The target was a BON domain-containing protein from Gammaproteobacteria, with the sequence: MMVGGAAAGGYQLGKDERSASQVTRDGATTASIKSRLIADKLVSAFNVNVDTYENRVTLRGTVGSYAARARAAAIANEVDAVVAVDNQLKVVNSR

The starting antibody Fv, numbered sequentially along each chain, was: VH: EVQLVESGAEVKKPGSSVKVSCKASGGIFSFFLISWVRQAPGQGLEWMGRIGPLSGTTRYAQKFQGRVTITADESTSTAYMELSSLRSEDTAVYYCARTDYNPPPGVLDYWGQGTTVTVSS VL: QSALTQPASVSGSLGQSVTISCTGTSSDVGRLYFVSWYQQHPGKAPNLMIYDSNRASGVSNRFSGSKSGNTASLTISGLQAEDEADYYCSSYAIGKGWVFGGGTKLTVL

Predicted starting complex, target first:
Amino acid sequence: MMVGGAAAGGYQLGKDERSASQVTRDGATTASIKSRLIADKLVSAFNVNVDTYENRVTLRGTVGSYAARARAAAIANEVDAVVAVDNQLKVVNSR
Amino acid sequence: EVQLVESGAEVKKPGSSVKVSCKASGGIFSFFLISWVRQAPGQGLEWMGRIGPLSGTTRYAQKFQGRVTITADESTSTAYMELSSLRSEDTAVYYCARTDYNPPPGVLDYWGQGTTVTVSS
Amino acid sequence: QSALTQPASVSGSLGQSVTISCTGTSSDVGRLYFVSWYQQHPGKAPNLMIYDSNRASGVSNRFSGSKSGNTASLTISGLQAEDEADYYCSSYAIGKGWVFGGGTKLTVL
């Protein structure tokens, strides 16, 4: 049993082949995206999960419209060092 | 479909500035990333910088830092690139190009027709 | 000044295949984040052909992209006369932003 859970923070199961500097950059990218999403009046109404691996961003969760889904990805795209956005957001109010 | 139309050719003197426009139609302009890429005669493509119109965030290639300013006007769906302190080696075709979240950032899927800027003494 | 190295020229005969390489020049650049390929005919704007392993809309399945280590490859099979053009790769370079390779002139014999 891990004491204090420190070993589980940031650790990904399986082979994480990123350098320490890459892990730090990905964490900074995630934080920057989350900060921008929280500040956006349209997207902040929804819980958007953000994960970054090797400068590739994945967006997960649900939003209320295709416009909000697109806007979340556009926000992520403007953050420096983002090289891809995998938009896995689901729209719950579509037909 | 997305279209990018650039302003017309320019002839400039050394030491002056040029401002090239890029008007977008189709798509949602605020979601684009607009890049500027130049090509000197007989040379390869050279990335100059980009703007995200949603936030106005810019990134410039180090070579052009301090001489290039990229702006965007959402109300007219137009991006601008201004290059100052022109020299003869700035003679080139200047392209605007875009991406959005579909495809990934840095993938330039639509290009303007190019603007020829000639810098002559 | 290119962080991506391409051969200056390649050639191939009608109907054959050619491969154009694009290699990162340092370990951080050599990761090759989402490589894209552009075709440019004389006097025209570049056209997106490939991004990562995907073809852009309307691009023939004769064009394919792959990556191994710090080298990306554009393969053109069944060469046709209209494939004669300049080809550029592009990728993200840590500390520099988005960059292009130096370009490769393809000659169809």

All structures and changes in binding described here were predicted by a computational model rather than measured.

The first design carried light Y92F, which removed the hydroxyl from a CDR-L3 tyrosine resting against target Ala81 and Val83. Given this mutation, the model expected diminished binding. The phenylalanine kept the same neighbours, and heavy Tyr101 even reached target Ala74, so the contacts did not explain the loss, although the comparison suggested a role for the hydroxyl.

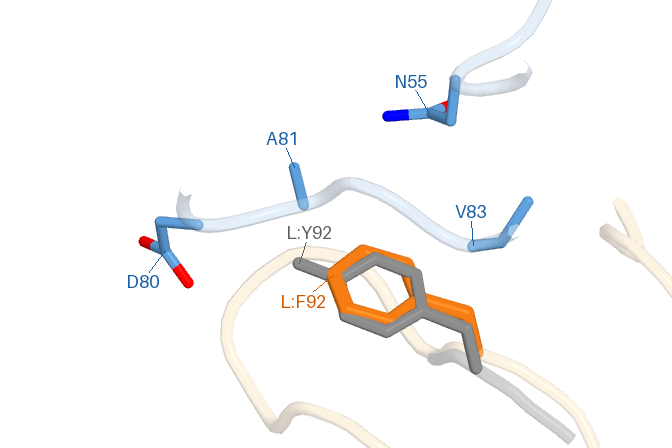
Light Y92F beside target Asn55, Asp80, Ala81 and Val83, with the old side chain gray, the new one orange and target residues blue. Dashes in these pictures mark polar contacts in a single prediction; the description keeps to bonds found in a majority of the models.

Heavy S55V replaced a CDR-H2 serine that hydrogen-bonded to target Glu78 through both side chain and backbone. The mutation was predicted to be strongly unfavorable for binding, and the antibody could no longer be placed reliably. Valine's branched, nonpolar side chain cannot donate a hydrogen bond and probably suited the carboxylate poorly.

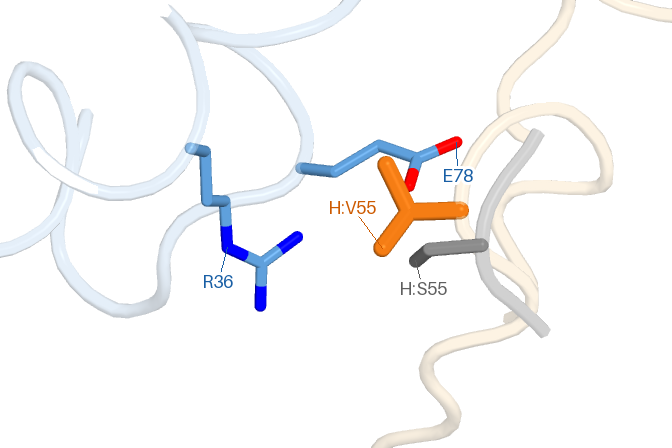
Heavy S55V, laid onto the parent's pose, with target Arg36 and Glu78.

The next design combined heavy R50I in CDR-H2 with light I94Q in CDR-L3. The arginine had grazed target residues Asn77 to Asp80, while the isoleucine lay against target Arg25. All told, the variant was predicted to bind far more weakly. No dependable pose emerged, and the effect of removing a charge could not be separated from that of making a hydrophobic position polar.

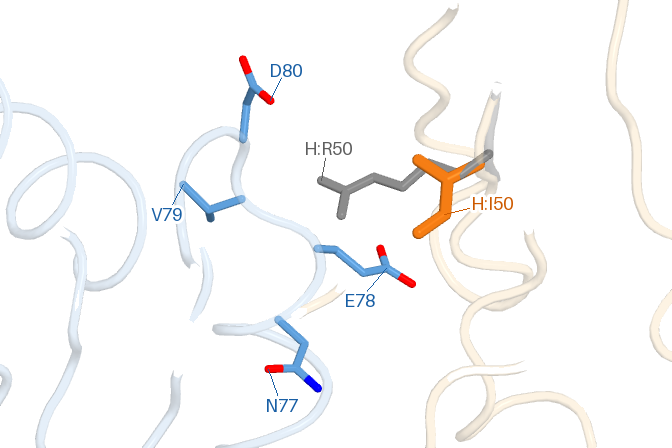
Heavy R50I, laid onto the parent's pose, with target Asn77, Glu78, Val79 and Asp80.

Light I94W changed only the isoleucine beside target Arg25. Swapping in tryptophan was expected to leave the antibody a weaker binder. The larger ring kept Arg25 and added target Ala81, but among other rearrangements, heavy Leu54 and Ser55 lost their backbone hydrogen bonds to target Glu78, and heavy Phe31 parted from target Arg71. Accommodating bulk on the light chain may have loosened the heavy chain's hold.

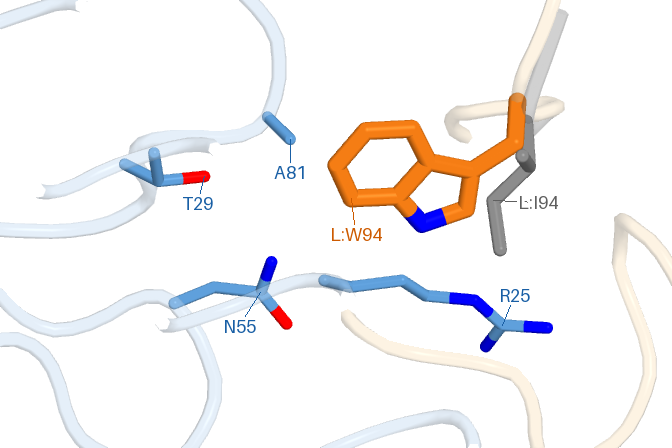
Light I94W, with the parent laid onto the new pose, near target Arg25, Thr29, Asn55 and Ala81.

Heavy P104N removed a CDR-H3 proline that sat against target Ala84. With asparagine there, the model anticipated reduced binding. The new residue only brushed target Val85, and the pose shifted: light Leu32 met target Glu54, while light Tyr92 and Trp98 lost target Ala81 and Val83, respectively. The rigid proline had probably helped set the loop's shape and the seating of the light chain.

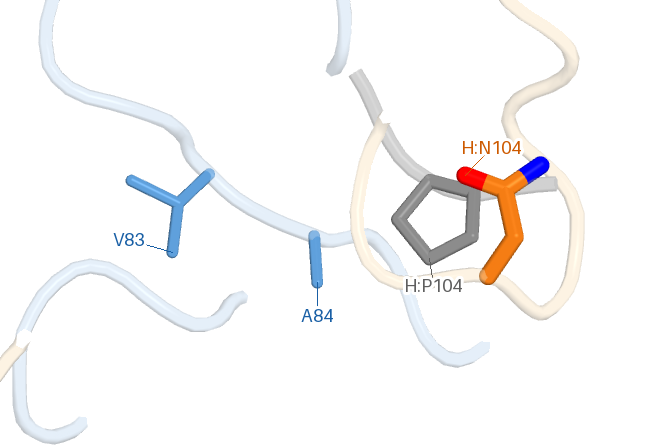
Heavy P104N with target Val83 and Ala84.

Heavy F32V shortened a CDR-H1 residue that had no persistent contact with the target. This was computed to be unfavorable for binding. Valine made no lasting contact either, so the interface offered no explanation; the ring may have supported the loop from within.

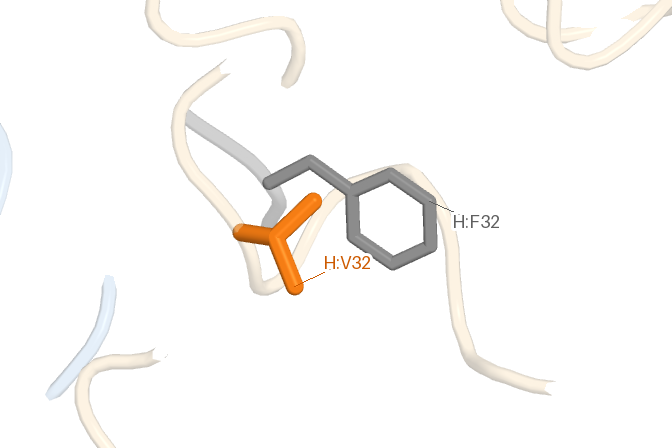
Heavy F32V, with no target residue near enough to be drawn.

Light Y33N replaced a CDR-L1 tyrosine that hydrogen-bonded to target Gln22 and lay across target Glu54, Asn55 and Val83. Overall, the variant bound more weakly in the model. Asparagine formed a backbone hydrogen bond with target Arg56 but kept none of the tyrosine's contacts, and light Phe34 lost target Ala84. A small polar side chain apparently covered this surface too sparsely.

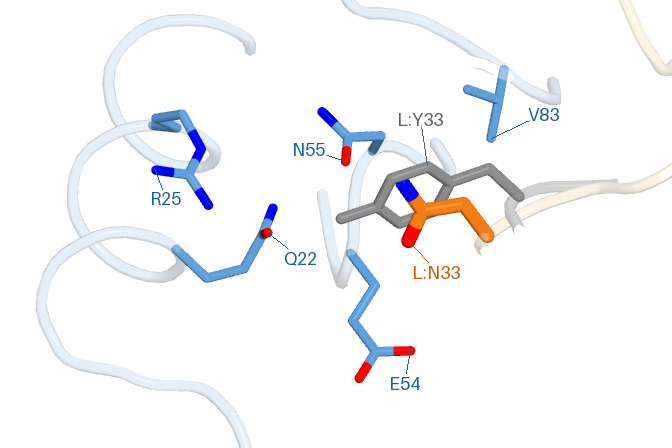
Light Y33N with target Gln22, Arg25, Glu54, Asn55 and Val83.

Heavy G52L added a side chain in CDR-H2, where glycine had just reached target Glu78. Introducing leucine was predicted to make the antibody a much weaker binder, and the model settled on no trustworthy pose. Leucine probably crowded the approach to Glu78 or distorted a loop that depended on glycine's backbone freedom.

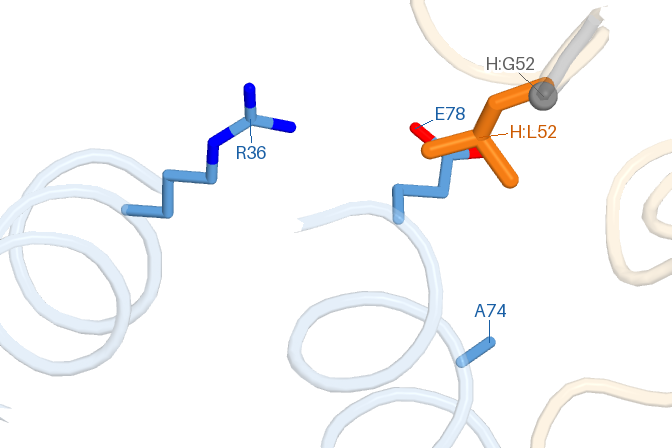
Heavy G52L, laid onto the parent's pose, with target Arg36, Ala74 and Glu78.

Heavy P103L and light Y33L were then made together, still on the starting sequence. The CDR-H3 proline had no stable target contact, whereas the tyrosine engaged target Gln22, Glu54, Asn55 and Val83. Given both mutations, the model expected improved binding, and this design became the parent. Heavy Leu103 and Tyr101 gained backbone hydrogen bonds to target Asn77, and heavy Ser55 gained a hydrogen bond to target Arg36. Light Leu33 rested on target Asn55 and made a backbone hydrogen bond to target Arg56. Replacing proline frees a backbone amide, and leucine may have preserved light-chain packing that asparagine could not, but neither mutation could be credited alone.

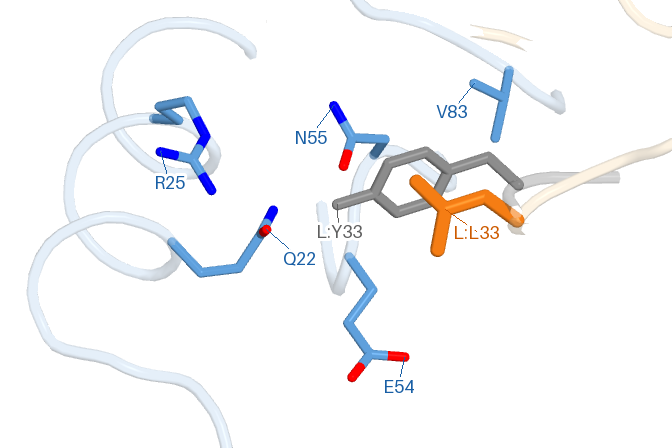
Light Y33L with target Gln22, Arg25, Glu54, Asn55 and Val83.

On this parent, heavy S30I replaced a CDR-H1 serine in marginal contact with target Glu78. The mutation was predicted to favor binding and was carried forward. Isoleucine only skimmed target Arg71, while heavy Thr57 settled against target Arg36. Such slight direct contact hardly explained the gain, which may have reflected an adjustment of the neighbouring loops.

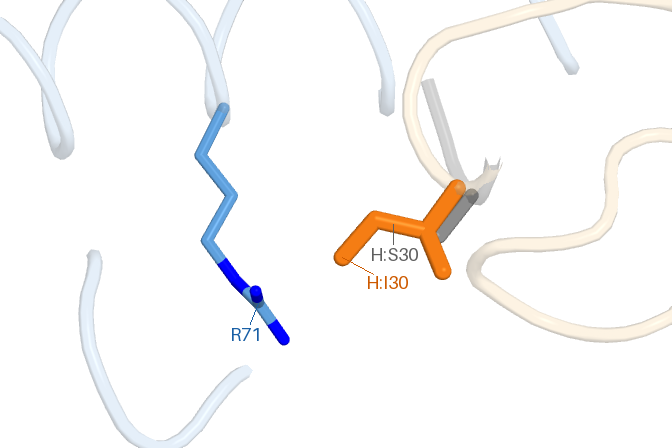
Heavy S30I with target Arg71.

Heavy F31E put a charge at the adjacent CDR-H1 position, where phenylalanine covered target Ala70, Arg71 and Ala74. On balance, the variant was expected to bind far more weakly. Glutamate scarcely reached the alanines and formed no salt bridge with Arg71, while heavy Leu54, heavy Thr57 and light Ile94 also lost packing. This alanine-rich helical face seemed to need hydrophobic cover despite its arginine.

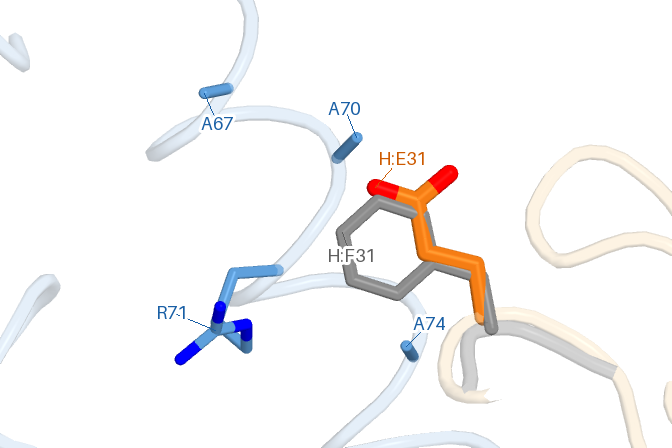
Heavy F31E with target Ala67, Ala70, Arg71 and Ala74.

Light D52Y altered a CDR-L2 aspartate at the edge of target Arg56. Swapping in tyrosine left an about equally good binder in the model, and the parent was retained. Tyrosine hydrogen-bonded to the backbone of target Val83, and light Leu32 gained target Glu54 and Asn55. However, light Leu33 lost target Asn55, Arg56 and Val83, so the gains and losses plausibly cancelled.

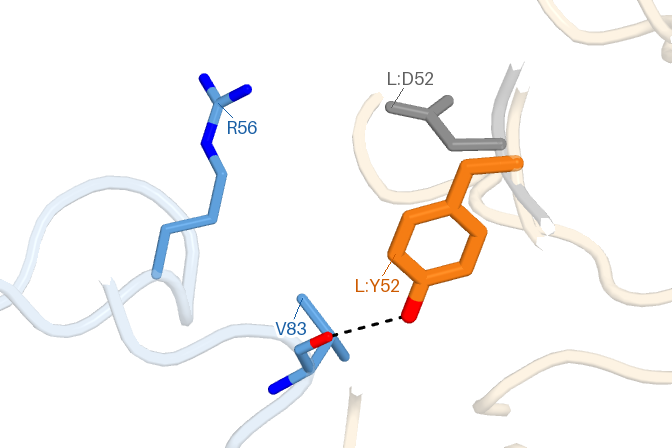
Light D52Y with target Arg56 and Val83.

Heavy Y101T replaced a CDR-H3 tyrosine that lay on target Ala70 and Ala74 and shared a backbone hydrogen bond with target Asn77. Given threonine, the model expected poorer binding. The shorter residue made only glancing contact with the helix, and heavy Leu103 also lost its bond to Asn77. The ring probably both covered the alanines and held the loop in place.

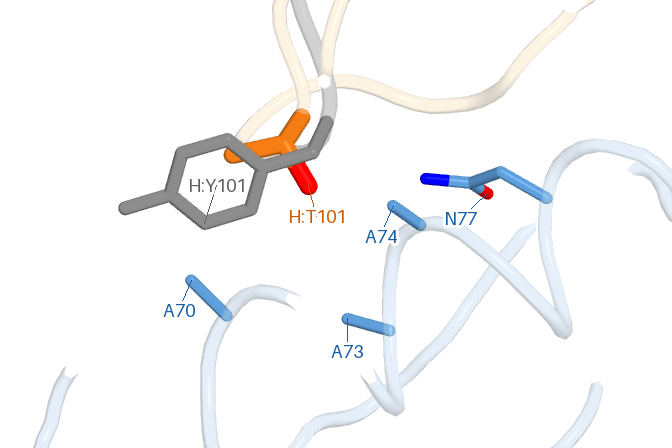
Heavy Y101T with target Ala70, Ala73, Ala74 and Asn77.

Heavy L54N changed a CDR-H2 leucine nestled among target Arg71, Ala74 and Ile75, with a backbone hydrogen bond to target Glu78. The mutation was computed to be highly unfavorable. Asparagine merely grazed target Asp40 and Glu78, heavy Phe31 lost target Ala74, and heavy Ser55 lost its backbone bond to Glu78. As the two side chains are similar in size, polarity was the likely cause.

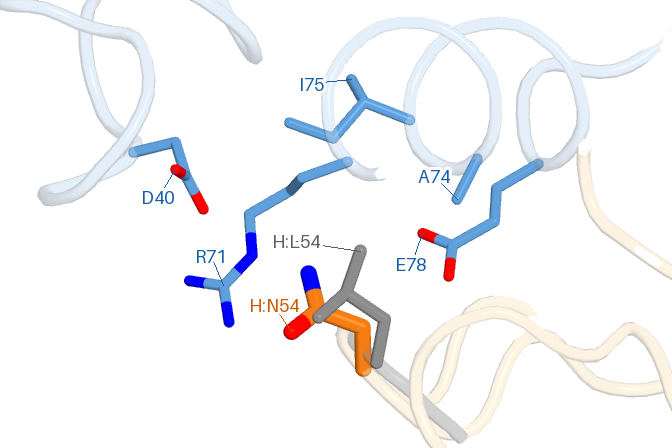
Heavy L54N with target Asp40, Arg71, Ala74, Ile75 and Glu78.

Heavy P53V replaced the preceding CDR-H2 proline, which lightly touched target Glu78. All told, the variant was predicted to bind more strongly, and it was kept. Valine touched Glu78 just as lightly, and heavy Leu54 lost target Ala74, so the contacts did not account for the improvement. Relief of proline's backbone constraint was one possibility.

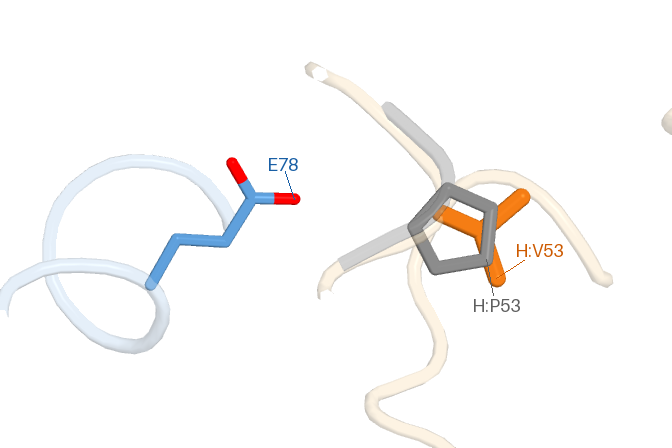
Heavy P53V with target Glu78.

The best design thus carried heavy S30I, P53V and P103L together with light Y33L, and was predicted to bind far better than the start, with a confidently modelled interface. Its sequence was: VH: EVQLVESGAEVKKPGSSVKVSCKASGGIFIFFLISWVRQAPGQGLEWMGRIGVLSGTTRYAQKFQGRVTITADESTSTAYMELSSLRSEDTAVYYCARTDYNLPPGVLDYWGQGTTVTVSS VL: QSALTQPASVSGSLGQSVTISCTGTSSDVGRLLFVSWYQQHPGKAPNLMIYDSNRASGVSNRFSGSKSGNTASLTISGLQAEDEADYYCSSYAIGKGWVFGGGTKLTVL

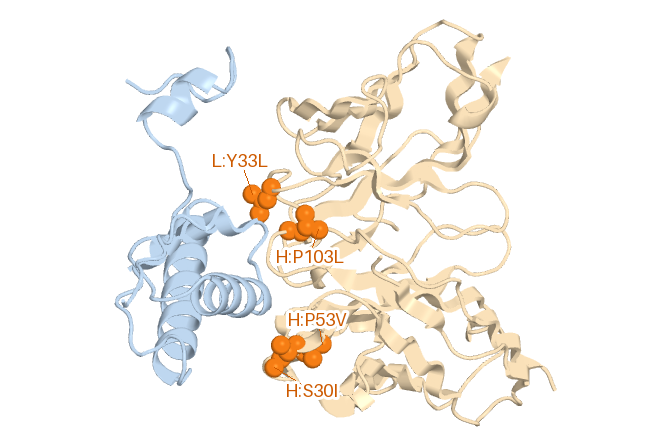
The final complex, with the target pale blue, the antibody pale orange and side chains differing from the start as orange spheres.

Taken together, the predictions favored large hydrophobic or aromatic residues at heavy positions 31, 54 and 101, covering the target helix from Ala70 to Ile75. Beside this patch they favored precise polar contacts: backbone hydrogen bonds from heavy Tyr101 and Leu103 to target Asn77, and a small hydroxyl at heavy 55 for target Glu78 and Arg36, with glycine kept at heavy 52. In the final model, heavy Pro105 and light Leu33, Phe34, Tyr92 and Trp98 surrounded target Val83, and light Tyr92 also hydrogen-bonded to target Asp80 and Ala81, consistent with the preference for its hydroxyl. Salt bridges joined heavy Arg59 to target Asp80 and light Asp52 to target Arg56, although the former was never varied and light 52 had tolerated tyrosine.

The predictions disfavored polar or charged replacements over the helix, added bulk at heavy 52 or light 94, valine at heavy 32 or 55, and asparagine at light 33 or heavy 104. The gains traceable to single mutations came from branched hydrophobic residues at heavy 30 and 53, which scarcely touched the target but sat directly beside the residues that carried the interface.